Student: What is the target, and where does the binder sit on it?

Tutor: It is a Fur family transcriptional regulator from Sulfolobaceae, possibly just one domain of it. The site spans a helical face, neighbouring strands and some loops. All structures and outcomes here are predicted, and none is measured.

Student: The target sequence is: MEVELANILRSHGLKVTPQRLSILRILYKGGHFSGEQIYNELKKSEPSISLSTVYNTLNSLTEAGILNAFEINGITWYEIKRDLHINVYCQDTNQIIDITNIDLKFLYEELEKMGIYTKTLNIVAIAECSKLLRENQIGTS

The starting minibinder, 78 residues long, is: NLEAELEAAKQKRDELNQKYKKQMMRLQEIKPKLSPSQMKVYEKVKKGIQLVYQVFRQEMLVEIEYLFKKIAKLEAAQ

Predicted complex (target, then binder):
């Protein structure tokens, strides 16, 4: 795990630092995390960590293409960058779930027809999620 | 200062969550004792409490997010 995370950092042009590794360790478990959640988790092992360090590290990881950031209702959420998917905010449960079983590649194709070559595309749905969805296998953060 | 404001906002969020948890526990305790006609009122009250909670929870989360980012910006400017 630690060697793999270090290689990810190097392959994206970043120096290996404890803070970068710690943030990747949190996010590599899967799911979605706000800056507050990441800060609170890091403080458990690094009580002196500053907010500026956390946000600067999150920004550098996002700019390097390792993390994806998206906004829901004024809150920035972070995840490991991966193929295009839908992030659903379930208003009835306050959970963010991933919808990854829909082929969304056509969206890039349509934008390219317009001459738009996207670097980042985020899809956010705000919804009520059914009891049936909660009983089924879902990815949550 | 901003750090004190942040801790006050987090405390208010915790108090809101505790109040909501207690309200839901009380509703769950009375549910088995309700007649079918009382069940309609129960669902209305429950939905009302959930709606109010969601609005205030969202407001607190946005305030906390703003304060976190503002503190981080000020630290970076030093």
């Amino acid at each position: 795990m630690e060697v793999e995370l270090a290689n990810i950092l190097r392959s994206h042009g970043l120096k290996v630092t404890p803070q970068r590794l710690s943030i990747l360790r949190i996010l590599y478990k899967g799911g979605h995390f706000s800056g507050e959640q990441i800060y609170n988790e890091l403080k458990k092992s690094e009580p002196s960590i500053s907010l500026s360090t956390v946000y600067n590290t999150l920004n550098s990881l996002t700019e390097a293409g390792i993390l994806n950031a998206f906004e829901i209702n004024g809150i920035t959420w972070y995840e490991i960058k991966r193929d295009l998917h839908i992030n659903v905010y379930c208003q009835d449960t306050n959970q963010i779930i991933d919808i990854t079983n829909i082929d969304l590649k056509f969206l890039y194709e349509e934008l390219e027809k317009m001459g738009i070559y996207t670097k980042t595309l985020n899809i956010v749905a705000i919804a009520e999620c059914s009891k049936l969805l909660r009983e089924n296998q879902i990815g949550t953060s | 200062n901003l750090e004190a404001e942040l801790e006050a906002a987090k405390q208010k969020r915790d108090e809101l969550n505790q109040k909501y948890k207690k309200q839901m526990m009380r509703l769950q305790e009375i549910k088995p004792k309700l007649s079918p006609s009382q069940m309609k009122v129960y669902e209305k009250v429950k939905k009302g409490i959930q709606l109010v909670y969601q609005v205030f929870r969202q407001e607190m989360l946005v305030e906390i997010e703003y304060l976190f980012k503002k503190i981080a910006k000020l630290e970076a400017a030093q």

How do they meet?

Tutor: Mostly through the binder's second helix. Its Phe68, Ile71 and Ala72 lie against target Leu51 on the helical face, its Leu61 and Glu65 rest on Ile75 in a strand, and its Arg57 reaches Asn94. From the first helix, Arg13 forms a salt bridge with target Glu36. Each mutant is compared with the best design so far, the reference.

Student: What comes of Leu6→Phe in the binder's first helix and Leu51→Arg in its second?

Tutor: This mutant scores above the start and becomes the reference. Neither leucine has a steady contact, nor does Arg51 here, but Phe6 settles against target Glu36, Tyr39 and Leu51. Binder Lys10 and Ile64 also gain contacts. The larger ring plausibly reaches a surface that leucine cannot, though the pair shares the credit.

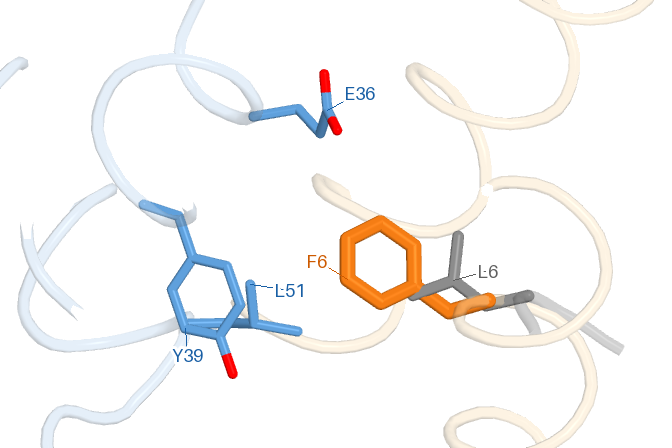
Leu6→Phe, with the old side chain gray, the new one orange, and target Glu36, Tyr39 and Leu51 blue. The close-ups each come from a single predicted structure, whose polar contacts are dashed; the description keeps to bonds found in a majority of the models.

Student: What about Lys10→Tyr, Arg13→Asn and Glu65→Asn?

Tutor: It scores far below the reference, with no reliable placement on the target. In the reference, Lys10 and Arg13 flank target Glu36, and Glu65 hydrogen-bonds to the backbone of Thr76. Removing positive charges beside an acidic residue may be part of the cost.

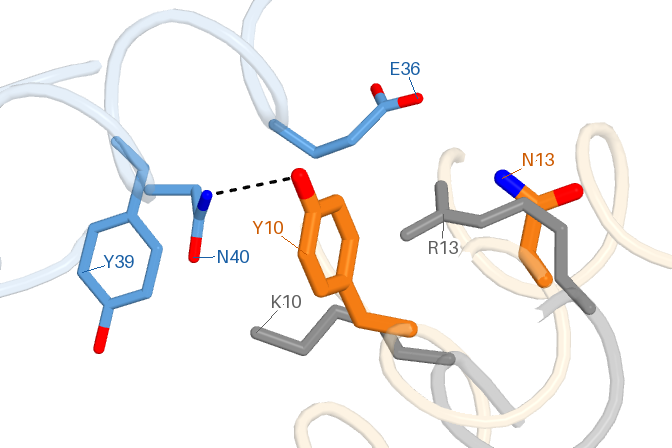
Lys10→Tyr and Arg13→Asn beside target Glu36, Tyr39 and Asn40.

Student: And Arg57→Ser, Gln58→His and Ile64→Met, along the second helix?

Tutor: Far below too, and the binder's position becomes uncertain. Arg57 ordinarily hydrogen-bonds to target Asn94 and Gln58 to the backbone of Asn73, while Ile64 leans on Glu36. Serine may be too short to reach, but any of the substitutions could be responsible.

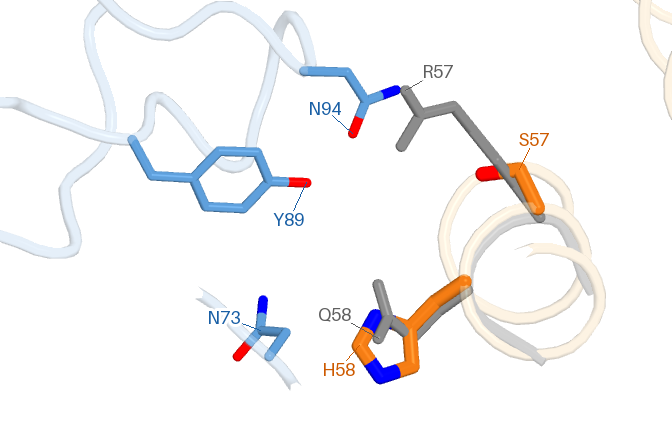
Arg57→Ser and Gln58→His, overlaid on the reference pose, near target Asn73, Tyr89 and Asn94.

Student: How do Leu61→Phe, Glu65→Tyr and Ala76→Gly fare?

Tutor: Together they score far below the reference, yielding no trustworthy complex. Leu61 and Glu65 both rest on target Ile75, so rings at both positions might crowd that strand. Ala76 only grazes target Ser52 and Asn56, but glycine could loosen the end of the binder's helix.

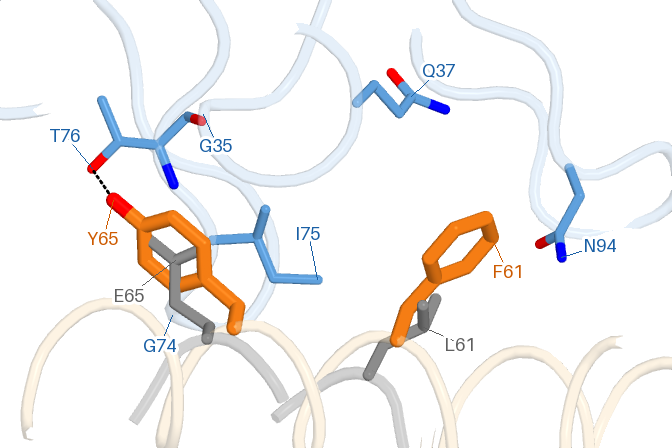
Glu65→Tyr and Leu61→Phe with target residues including Gln37, Ile75 and Thr76.

Student: What of Ser35→Gly in the binder's loop, with Val41→Lys in the second helix?

Tutor: The mutant scores about level with the reference, which stays. Neither position holds a steady contact before or after. Binder Arg57 gains a hydrogen bond to target Tyr89, without evident benefit.

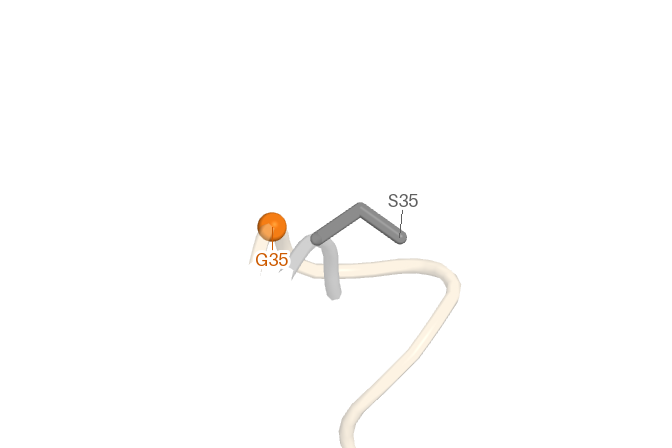
Ser35→Gly, with no target residue close enough to draw.

Student: And Gly48→Asn alone?

Tutor: About level again, so it is not kept. Neither residue engages the target from this part of the second helix, which probably explains the indifference.

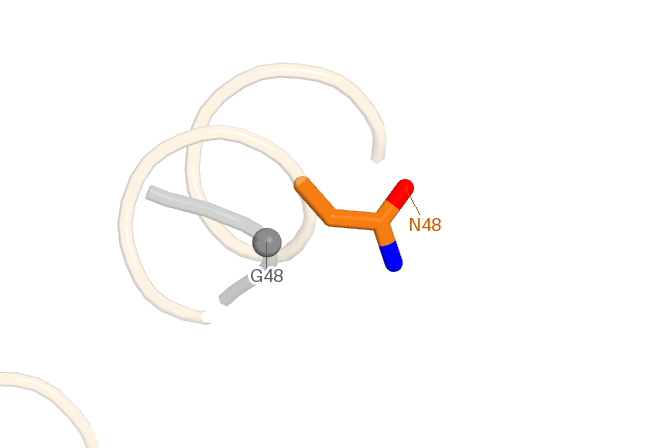
Gly48→Asn, with no target residue within drawing range.

Student: What happens with Phe6→Trp, Pro32→Lys and Arg57→Tyr?

Tutor: That scores below the reference. Trp6 touches the same target residues as Phe6, and position 32 stays out of contact. Tyr57 still lies against target Asn94 but lacks arginine's hydrogen bond. Binder Gln54 trades its bond to Asn94 for one to the Gln91 backbone, and binder Phe68 and Lys73 lose touch with target Tyr55. The bulkier tryptophan may disturb the neighbouring packing, though it is not tested alone.

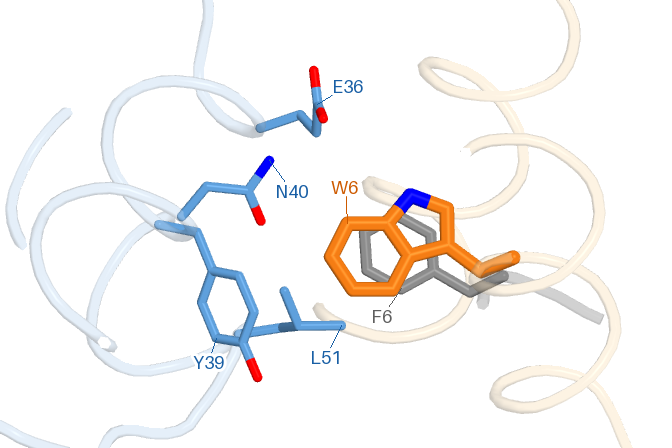
Phe6→Trp beside target Glu36, Tyr39, Asn40 and Leu51.

Student: Suppose Arg57→Tyr comes with Glu65→Asp and Glu75→Gln instead?

Tutor: This combination scores above the reference and replaces it. Tyr57 rests on target Asn94, the shorter Asp65 keeps Ile75 and the Thr76 backbone bond, and Gln75 preserves the hydrogen bonds to Ser52 and the backbone of Leu51 and Ser52. Elsewhere, binder Val62 gains target Ile75 and Phe68 gains Val54. Binder Gln58 moves its bond from Asn73 to Tyr89, and Gln54 loses its bond to Asn94. The helix may seat more snugly, but no single substitution can claim the gain.

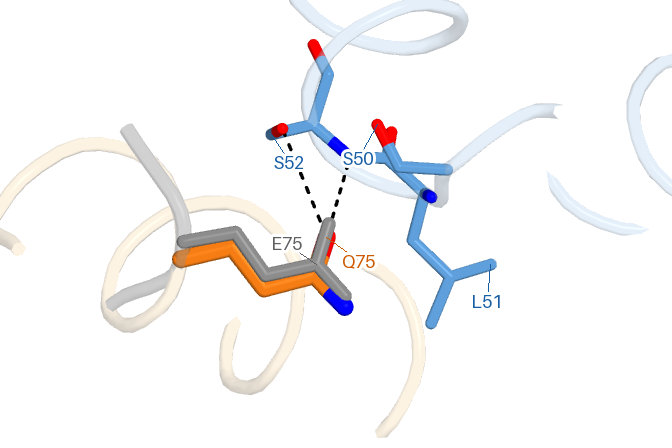
Glu75→Gln next to target Ser50, Leu51 and Ser52.

Student: How about Gln54→Gly, Tyr57→Phe and Phe68→Ile?

Tutor: It scores far below the new reference, and the binder shifts. Gly54 loses glutamine's bond to the target's Asp92 backbone, and Phe57 has no steady hold on Asn94. Ile68 keeps target Glu36, Tyr39, Leu51 and Tyr55 but misses Gly35 and Val54, and binder Phe6 and Lys10 lose contacts too. A branched side chain may fill this hollow less well than a ring.

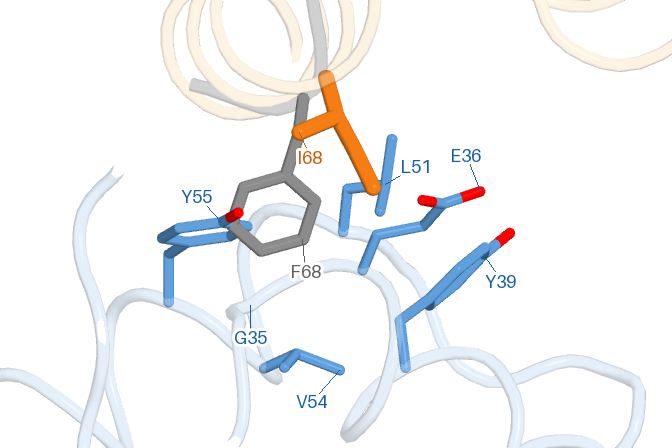
Phe68→Ile among target Gly35, Glu36, Tyr39, Leu51, Val54 and Tyr55.

Student: What does Ala72→Leu do by itself?

Tutor: It drops the mutant far below the reference, leaving no dependable pose. Alanine's methyl group tucks against target Leu51 and Tyr55, and there is probably no room for more. Added hydrophobic bulk helps only where it fits.

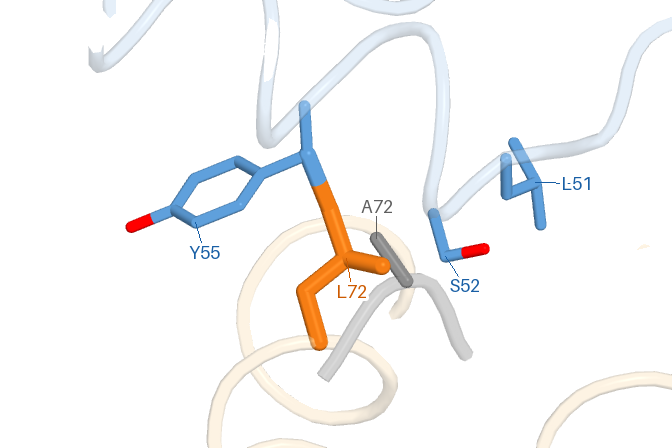
Ala72→Leu facing target Leu51, Ser52 and Tyr55.

Student: And Leu61→Trp, Gln75→Met and Ala76→Thr?

Tutor: These score below the reference. Trp61 keeps target Ile75 and Trp77 and adds Gln37, and Thr76 gains a hydrogen bond to Asn56. Met75 still touches target Ser52, but it cannot make glutamine's hydrogen bonds there and at Leu51. That loss may outweigh the additions.

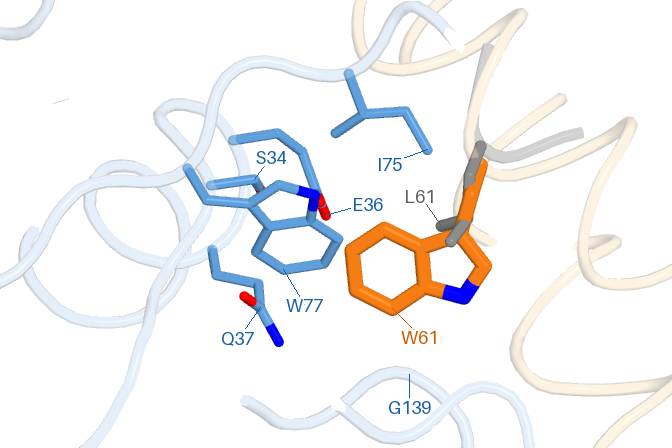
Leu61→Trp with target residues including Gln37, Ile75 and Trp77.

Student: Where do Gln54→Asn, Phe68→Arg and Ile71→Phe land?

Tutor: Far below the reference, with no convincing placement. Arginine would bring a charge into the largely nonpolar hollow that Phe68 fills, which seems costly. A ring replacing Ile71 might also crowd target Leu51, and Asn54 may fall short of target Asp92.

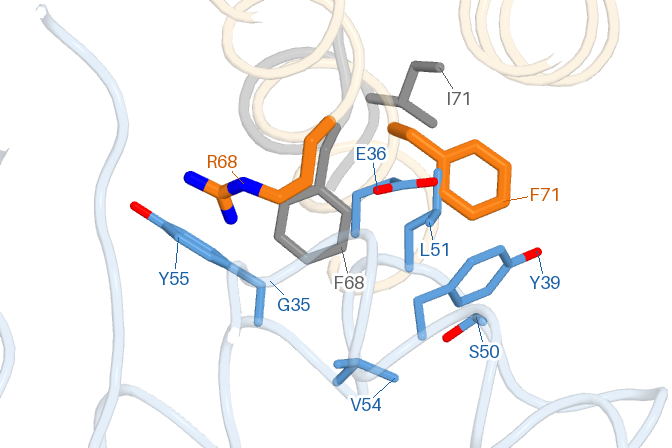
Phe68→Arg and Ile71→Phe, overlaid on the reference pose, near target Tyr39, Leu51, Val54 and Tyr55.

Student: What about Gln58→Asn?

Tutor: It scores roughly even with the reference, so glutamine stays. Gln58 hydrogen-bonds to target Tyr89 and Asn94, whereas the shorter amide bonds to Asn73. One polar arrangement appears to serve as well as the other.

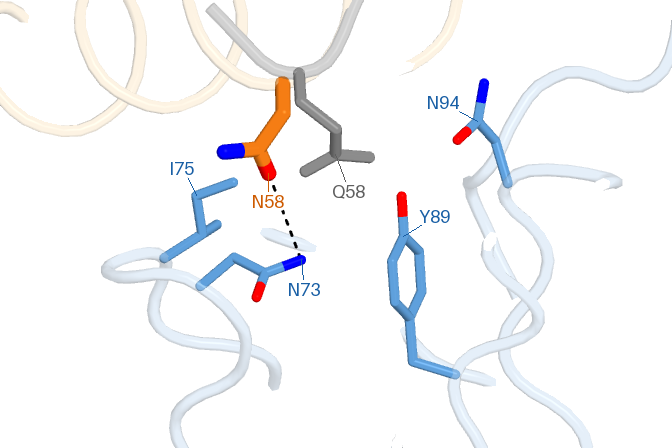
Gln58→Asn amid target Asn73, Ile75, Tyr89 and Asn94.

Student: And Tyr57→Phe, Phe68→Gln and Ile71→Val?

Tutor: The mutant scores far below the reference, and its pose is unresolved. It removes a hydroxyl near target Asn94, puts a polar amide in the hollow, and trims the side chain against target Leu51. Every mutant lacking Phe68 fares badly, which suggests the ring matters, although each carries other substitutions.

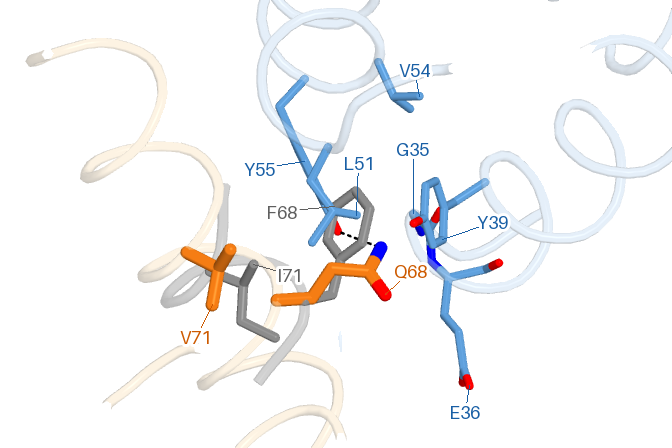
Phe68→Gln and Ile71→Val with target residues including Tyr39, Leu51 and Tyr55.

Student: How does Lys10→Gln fare?

Tutor: It scores above the reference and is carried forward. Lys10 leans on target Glu36 and hydrogen-bonds to Asn40, while Gln10 hydrogen-bonds to both. An amide can donate and accept hydrogen bonds, and its fit here seems to count for more than positive charge. So the earlier mutant with Tyr10 probably does not suffer simply from losing lysine's charge.

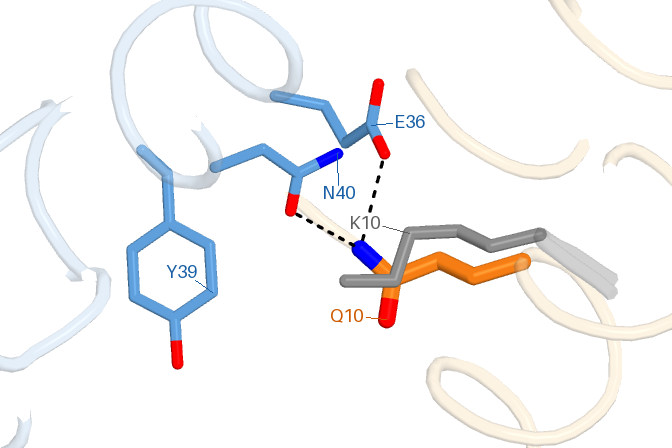
Lys10→Gln beside target Glu36, Tyr39 and Asn40.

Student: What comes of Gln54→Ala, Leu61→Met and Val62→Ala?

Tutor: This mutant scores above the reference and takes its place. Ala54 stays against target Asn94 but gives up Asp92, Met61 moves from target Ile75 to Gln37, and Ala62 keeps valine's contact with Ile75. The contacts do not clearly explain the gain, though smaller or more flexible side chains may ease the fit.

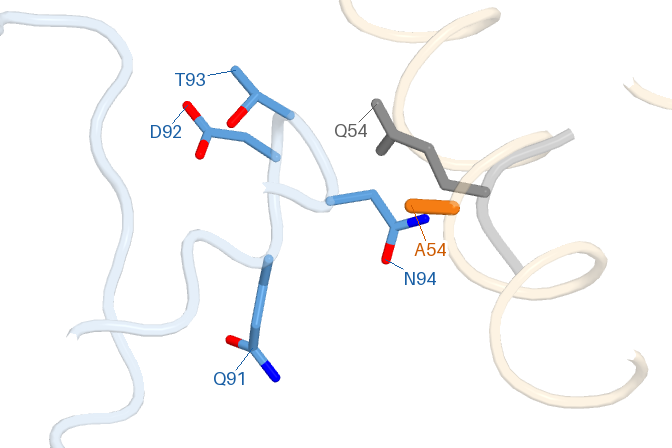
Gln54→Ala near target Gln91, Asp92, Thr93 and Asn94.

Student: Which design is best overall?

Tutor: That last one, which scores far above the start and has a confidently predicted interface. It carries Phe6, Gln10, Arg51, Ala54, Tyr57, Met61, Ala62, Asp65 and Gln75, with Arg51 now forming a salt bridge to target Glu128. Its sequence is: NLEAEFEAAQQKRDELNQKYKKQMMRLQEIKPKLSPSQMKVYEKVKKGIQRVYAVFYQEMMAEIDYLFKKIAKLQAAQ

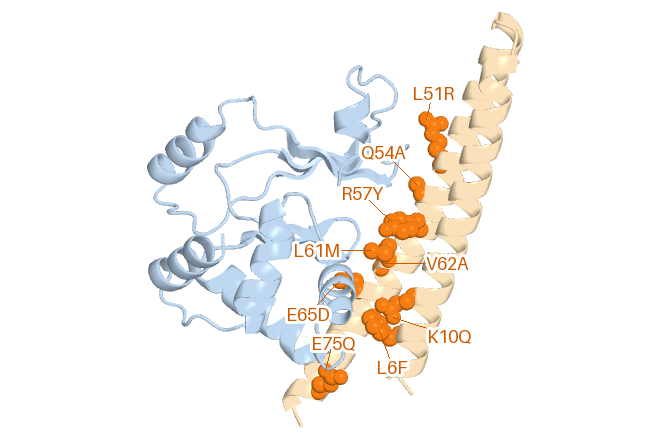
The final complex, with the target pale blue, the binder pale orange, and side chains that differ from the start as orange spheres.

Student: So what does this target want from a binder?

Tutor: The predictions favor a closely fitted nonpolar core around target Tyr39, Leu51 and Tyr55, with phenylalanine at binder positions 6 and 68, Ile71 alongside, and a small residue at 72. Around it they favor polar partners: Gln10 and Arg13 for target Glu36, Asp65 for the Thr76 backbone, Gln75 for Ser52 and the adjoining backbone, and either amide at 58. Toward the strands, the best combination has alanines at binder 54 and 62, with Tyr57 and Met61.

The clearest thing to avoid for predicted binding is bulk at binder 72. With less certainty, since those substitutions come in groups, the predictions also disfavor replacing Phe68 or Arg13, putting rings at 61 or 65, and giving up the hydrogen bonds at 75.